# Mutations in a minibinder against a Tat pathway signal protein

The binder covered a mixed surface on a Tat pathway signal protein from Alphaproteobacteria, where hydrophobic side chains from strands and a helix lay beside loops bearing polar and acidic residues. The 65-residue minibinder met this surface mainly with its first and third helices.

Target sequence: MICAAALPLFAVGLCLDREPGAPWVRVQTPGQGPVFVDPTSVRAEGDEKIIRLLDTAETPATSDIYIDLSVNCASPRRAMIVRLTEVKSGKTTEVAPANREPADASDPFMAKLIAFVCDGTPLR

Starting binder sequence: MKPFFSFRYQIIKQLVKQYEEMHPLLKYKFKKLKKVVKSPKFTPEEKQKFVNFFFDFIISIIEEQ

The predicted pose of the binder on its target:
Amino acid sequence: MICAAALPLFAVGLCLDREPGAPWVRVQTPGQGPVFVDPTSVRAEGDEKIIRLLDTAETPATSDIYIDLSVNCASPRRAMIVRLTEVKSGKTTEVAPANREPADASDPFMAKLIAFVCDGTPLR
Amino acid sequence: MKPFFSFRYQIIKQLVKQYEEMHPLLKYKFKKLKKVVKSPKFTPEEKQKFVNFFFDFIISIIEEQ
Repeated sequence: MICAAALPLFAVGLCLDREPGAPWVRVQTPGQGPVFVDPTSVRAEGDEKIIRLLDTAETPATSDIYIDLSVNCASPRRAMIVRLTEVKSGKTTEVAPANREPADASDPFMAKLIAFVCDGTPLR
Repeated sequence: MKPFFSFRYQIIKQLVKQYEEMHPLLKYKFKKLKKVVKSPKFTPEEKQKFVNFFFDFIISIIEEQ
């Protein structure tokens, strides 16, 4: 846990900014904690592309989560969360197609991810 | 009026649909979370705190499966 050494200078701001290292790239998210993307994880799955994200746990009681995002690059472009994996246990939960909801492509972070997956536009 | 985006909230929406039949109170609690997320009374930071609390809750339910 990043706060294990809980010194006064470390405890205040640094406990919220875990850095998982390569291959993870931080994507800036207003008003929420960091989301990390593995840019090397893009793979085809049927007519769509899958990219893996990491949601880092804020406490040791909860697991980091891999999020598999399925991106359809045809018009209109859309992305959906299709799978979660609890890093701690390895347990994977598939989201059934009937329960999937397209993410709002006008959200700036979703727009960045879609542009990266479909067009190769850098994550910034 | 600031837009609110959260990957955790997107996950919650889908997981509630997936598990509400087995855990009926999820739908009820999620209705309350939706009201918070849509309310102009809360800042994006405050909304994220409610989302994070719900997220830990629903992940713990799934871990027990």

All structures and outcomes below were predicted by computation, and none was checked by experiment. Each round was compared with the reference, the best design up to that point.

## Round 1: Arg8Ala

Arg8Ala was predicted to be very harmful. In the binder's first helix, Arg8 had formed salt bridges with target Asp55 and Glu58 and a hydrogen bond to the backbone of target Thr56. The alanine variant could not be placed reliably on the target, suggesting that the long, positive side chain anchored the binder in this acidic patch.

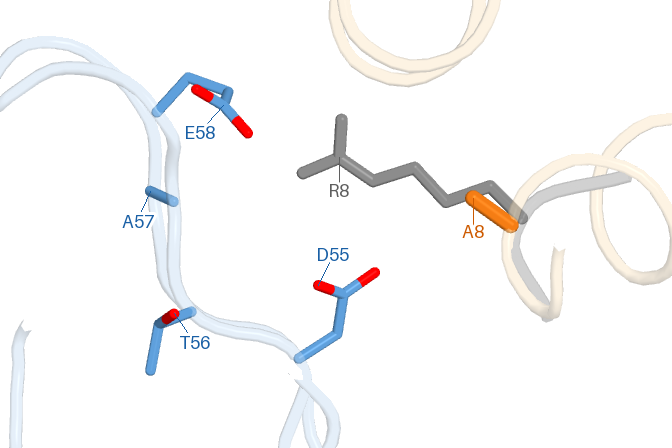
Arg8Ala near target Asp55, Thr56 and Glu58, with the old side chain gray, the new one orange and target residues blue. Dashes in these pictures mark polar contacts in a single prediction; the discussion ignores those that don't recur across predictions.

## Round 2: Asp56Glu

Asp56Glu, in the third helix, was predicted to be harmless but no improvement, and was not kept. Either acidic side chain rested against target Thr62. A new contact between binder Ile59 and target Ile65 brought no evident benefit.

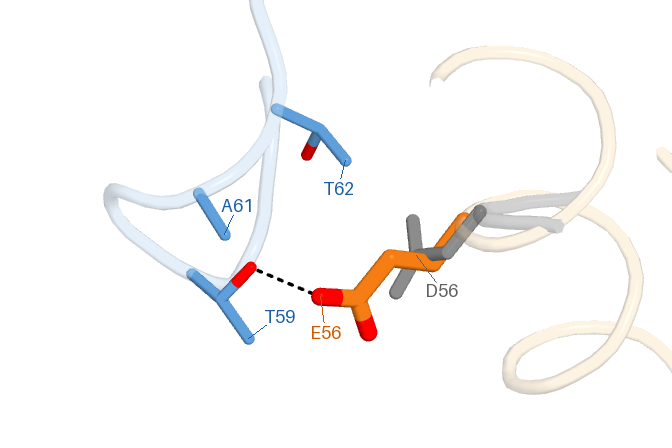
Asp56Glu with target Thr59, Ala61 and Thr62.

## Round 3: Phe55Tyr

Phe55Tyr was predicted to boost binding greatly, and the variant became the reference. The third-helix phenylalanine had leaned on target Ile65, whereas tyrosine, with its added hydroxyl, only grazed target Asp55 and Ile65. Elsewhere, binder Gln10 gained contact with target Ala103, and binder Ile59 with target Ile65. The binder may have settled differently, but the local contacts did not explain so large a gain.

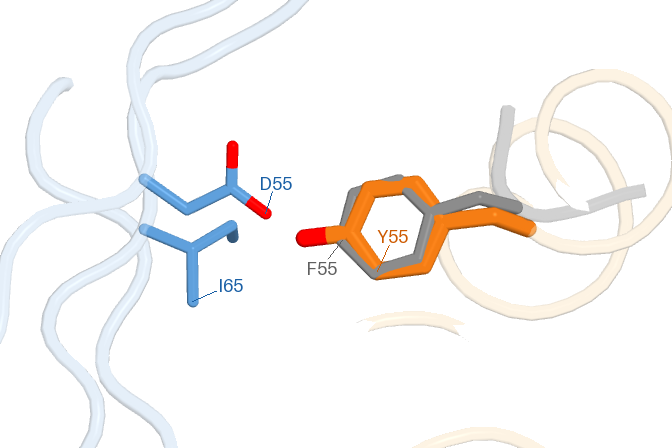
Phe55Tyr with target Asp55 and Ile65.

## Round 4: Lys13Tyr

Predicted binding diminished sharply with Lys13Tyr, which was discarded. The first-helix lysine had formed a salt bridge with target Glu101; tyrosine touched and hydrogen-bonded to that residue but offered no complementary charge. Binder Gln10 also lost its contacts with target Ile81, Ala103 and the Glu101 backbone, so the cost may have extended beyond the salt bridge.

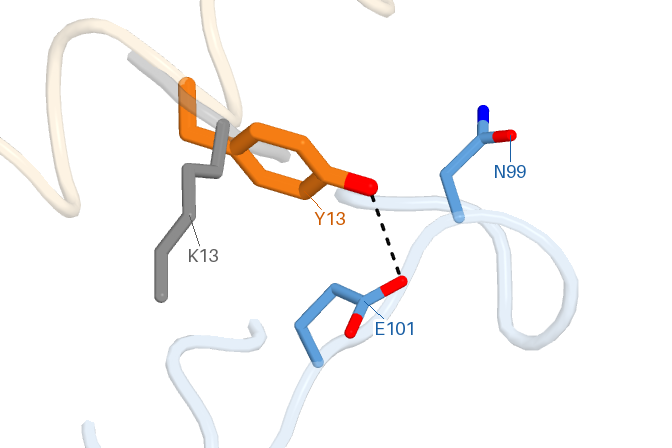
Lys13Tyr beside target Asn99 and Glu101.

## Round 5: Lys17Arg

Lys17Arg was predicted to be neutral, and the reference stood. Arginine preserved this first-helix position's salt bridge with target Glu101 and contact with target Asn99. Its extra hydrogen bond to the Asn99 backbone apparently added little.

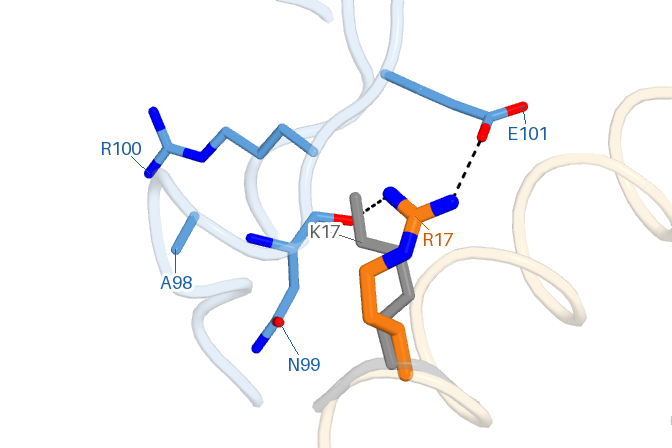
Lys17Arg with target Asn99, Arg100 and Glu101.

## Round 6: Tyr55His and Gln65Met

Together, Tyr55His and Gln65Met were predicted to be very harmful and were dropped. Histidine hydrogen-bonded to target Asp55, which tyrosine had only brushed, while the binder's last residue remained at the fringe of target Lys91. Contacts shifted elsewhere, with binder Phe5 leaving target Met110 and binder Gln10 leaving target Ile81 and Glu101. Neither mutation's share of the loss was isolated.

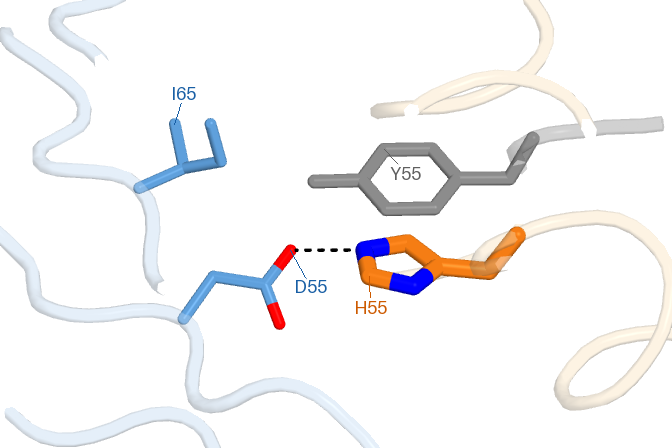
Tyr55His with target Asp55 and Ile65.

## Round 7: Gln18Glu and Ile59Leu

Gln18Glu and Ile59Leu were predicted to be helpful as a pair, and both joined Tyr55 in the reference. In the first helix, Glu18 kept glutamine's hydrogen bonds to target Asn99 and the Ala96 backbone, lost one to the Glu94 backbone, and lay against Thr93 and Asn99 as well as Val95. In the third helix, Leu59 covered target Ile65 as isoleucine had. Binder Phe7 also reached target Ile67. Closer packing may have outweighed the loss of hydrogen bonds here and elsewhere, but neither mutation could be credited alone.

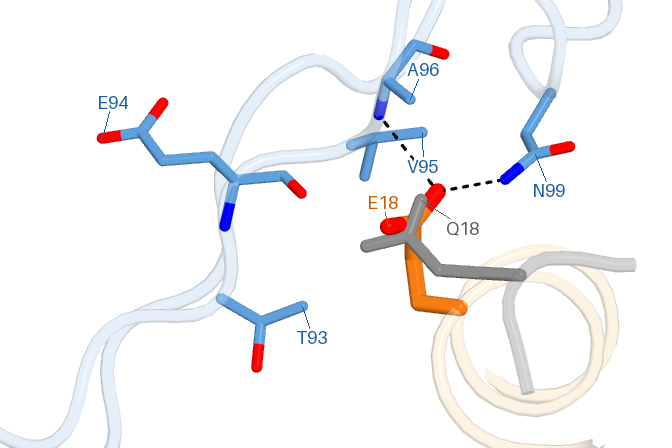
Gln18Glu among target Thr93, Glu94, Val95, Ala96 and Asn99.

## Round 8: Ser60Leu and Glu63Ser

Ser60Leu with Glu63Ser, both in the third helix, was predicted to diminish binding and was not adopted. Leu60 reached target Thr62, where serine had lacked a stable partner. Ser63 scarcely met target Glu86 and removed a negative charge from its vicinity. Both changes looked chemically reasonable, so these contacts left the loss unexplained.

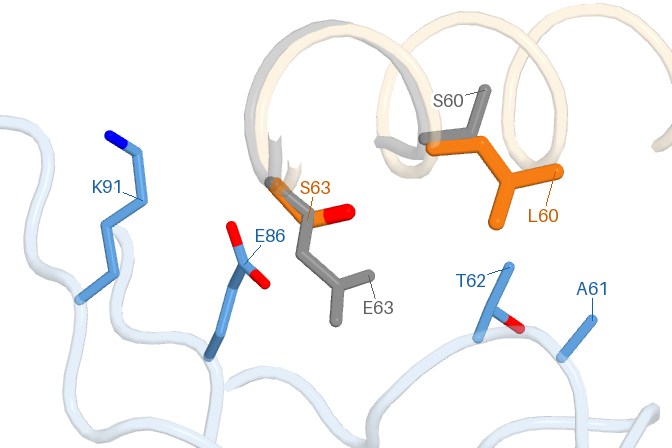
Ser60Leu and Glu63Ser with target Thr62, Glu86 and Lys91.

## Round 9: Arg8Phe and Leu59Ser

Combining Arg8Phe and Leu59Ser was predicted to be severely harmful, and both were rejected. No dependable bound arrangement emerged. Phenylalanine could not replace the salt bridges to target Asp55 and Glu58, and serine offered little hydrophobic surface for target Ile65. Round 1 suggested that losing Arg8 could have sufficed, leaving the effect of Ser59 unknown.

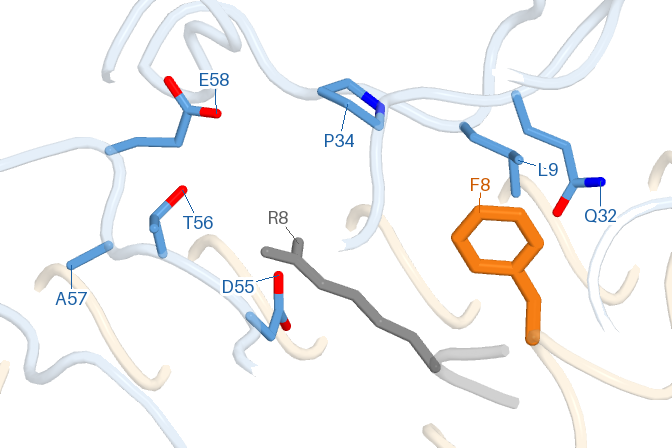
Arg8Phe with target Gln32, Asp55, Thr56 and Glu58.

## Round 10: Phe5Tyr

Phe5Tyr left predicted binding about the same and was not retained. In the binder's N-terminal loop, either ring lay along target Ser106, Asp107 and Pro108. Tyrosine added hydrogen bonds to the target's Ser106 backbone and, through its own backbone, to target Gln32, without apparent advantage.

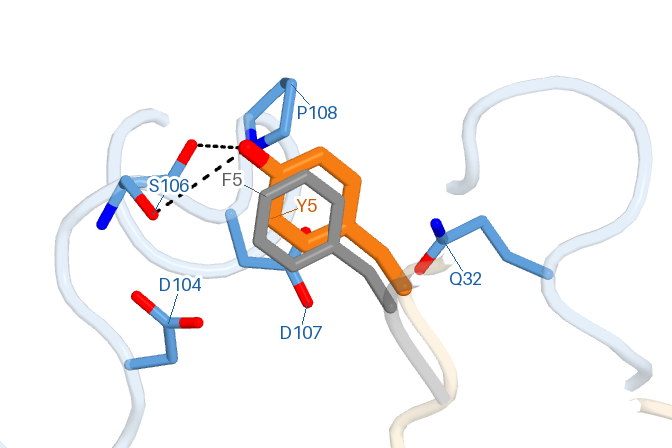
Phe5Tyr with target Gln32, Ser106, Asp107 and Pro108.

## Round 11: Gln65Asp

Gln65Asp was predicted to be harmless, leaving the reference unchanged. The terminal glutamine had only skimmed target Lys91, and aspartate made no lasting contact, consistent with a peripheral position.

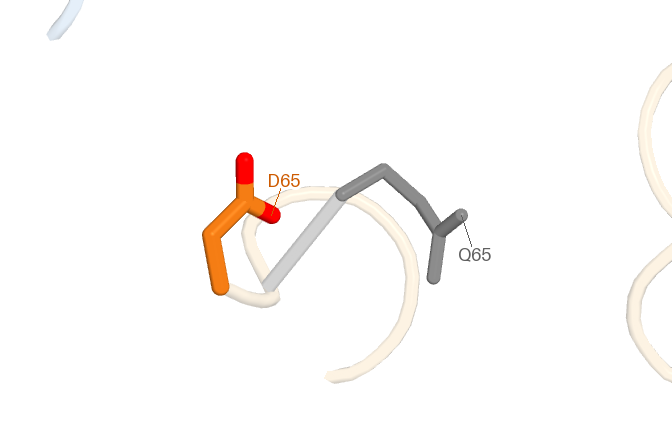
Gln65Asp with the old binder overlaid on the new pose and no target residue near enough to draw.

## Round 12: Glu20Lys

The charge reversal Glu20Lys was predicted to be neutral and was not carried forward. Neither side chain engaged the target steadily from this first-helix position, which probably explained the tolerance.

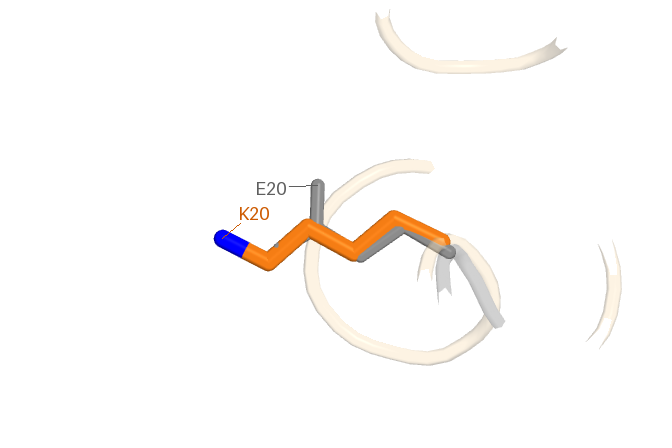
Glu20Lys, with no target residue close enough to show.

## Round 13: Phe5Asp

Phe5Asp was predicted to be harmful, so phenylalanine stayed. The ring's contacts with target Ser106, Asp107 and Pro108 gave way to a carboxylate near target Asp104. Lost packing and charge repulsion were both plausible causes, given that tyrosine had been tolerated.

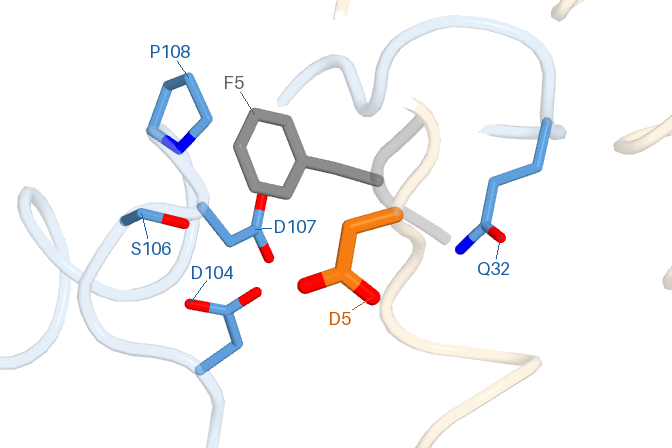
Phe5Asp with target Asp104, Ser106, Asp107 and Pro108.

## Round 14: Lys13Tyr and Gln65Tyr

Lys13Tyr paired with Gln65Tyr was predicted to be harmless, though it did not displace the reference. Tyr13 touched target Glu101, which lost its salt bridges to binder positions 13 and 17. Tyr65 made a backbone hydrogen bond to target Lys91, and binder Gln10 regained one to the target's Glu101 backbone. The contrast with round 4 could have reflected compensation by Tyr65 or the changed reference.

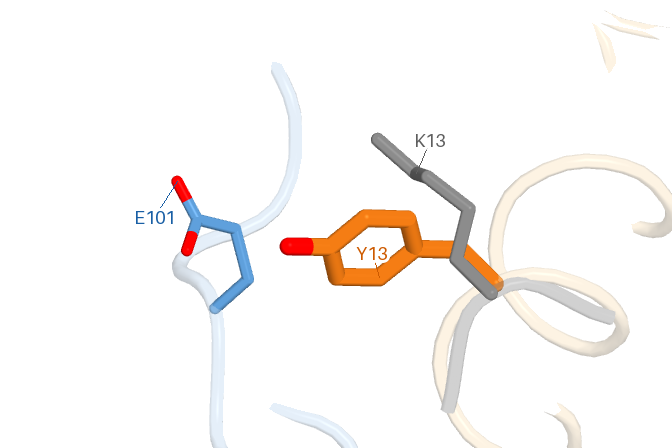
Lys13Tyr beside target Glu101.

## Round 15: Ile11Val and Tyr55Gln

Ile11Val and Tyr55Gln together were predicted to diminish binding and were set aside. The smaller valine in the first helix still met target Ile67 and Leu84, while glutamine replaced tyrosine's packing against target Asp55 with a hydrogen bond. Reduced bulk at either site may have loosened the fit.

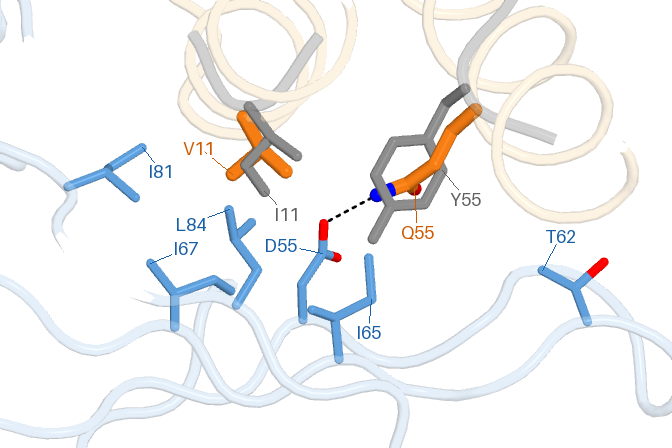
Ile11Val and Tyr55Gln with target Asp55, Ile65, Ile67 and Leu84.

## Round 16: Phe5Tyr and Glu63His

Phe5Tyr with Glu63His was predicted to be harmful, and neither was kept. Tyr5 lay against target Asp104 and Asp107, giving up phenylalanine's contacts with Ser106 and Pro108. His63 replaced a like-charge approach to target Glu86 with a hydrogen bond. Because Phe5Tyr alone had been neutral, the loss probably arose from His63 or the combination, despite that favorable-looking bond.

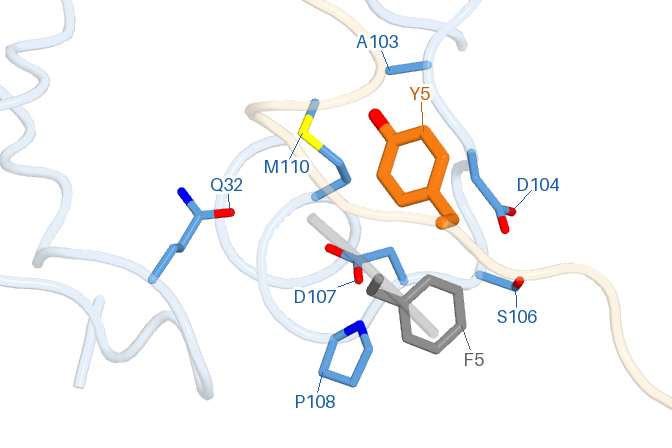
Phe5Tyr with target Asp104, Ser106, Asp107 and Pro108.

## Final design: Gln18Glu, Phe55Tyr and Ile59Leu

The best design was the reference from round 7, which was predicted to bind far better than the starting binder.

Final binder sequence: MKPFFSFRYQIIKQLVKEYEEMHPLLKYKFKKLKKVVKSPKFTPEEKQKFVNFFYDFILSIIEEQ

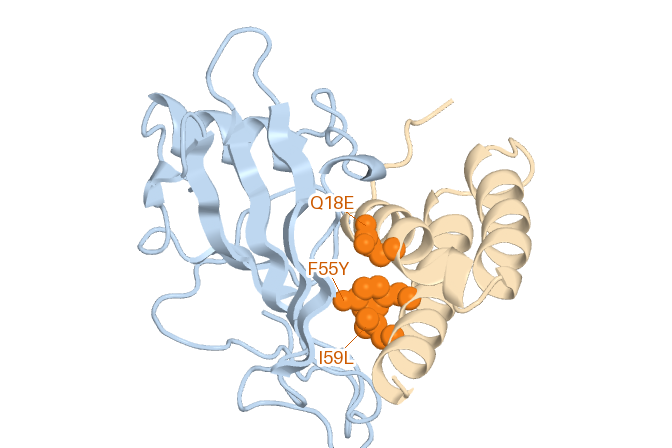
The whole final complex, with the target pale blue, the binder pale orange and the side chains changed by Gln18Glu, Phe55Tyr and Ile59Leu as orange spheres.

## What the predictions favored

The predictions favored a hydrophobic center bordered by charged and polar contacts. Binder Phe7 sat among target Val35, Leu53, Ile67, Ile81, Phe109 and Met110, while binder Ile11 and Leu15 covered target Leu84, although none was mutated alone. The clearest requirement was binder Arg8, facing target Asp55 and Glu58. Positive side chains at binder positions 13 and 17 suited target Glu101, though their salt bridges were dispensable in one combination.

Tyrosine at binder position 55 gave the largest predicted gain, and Glu18 with Leu59 added to it. Position 5 favored an aromatic ring, whereas positions 20 and 65 tolerated changes of charge.

The predictions argued against removing Arg8 or placing aspartate at position 5. Less certainly, because the mutations came in pairs, they also disfavored replacing Tyr55 with histidine or glutamine, or Glu63 with serine or histidine. An added hydrogen bond or a relieved charge clash was not enough to ensure better predicted binding.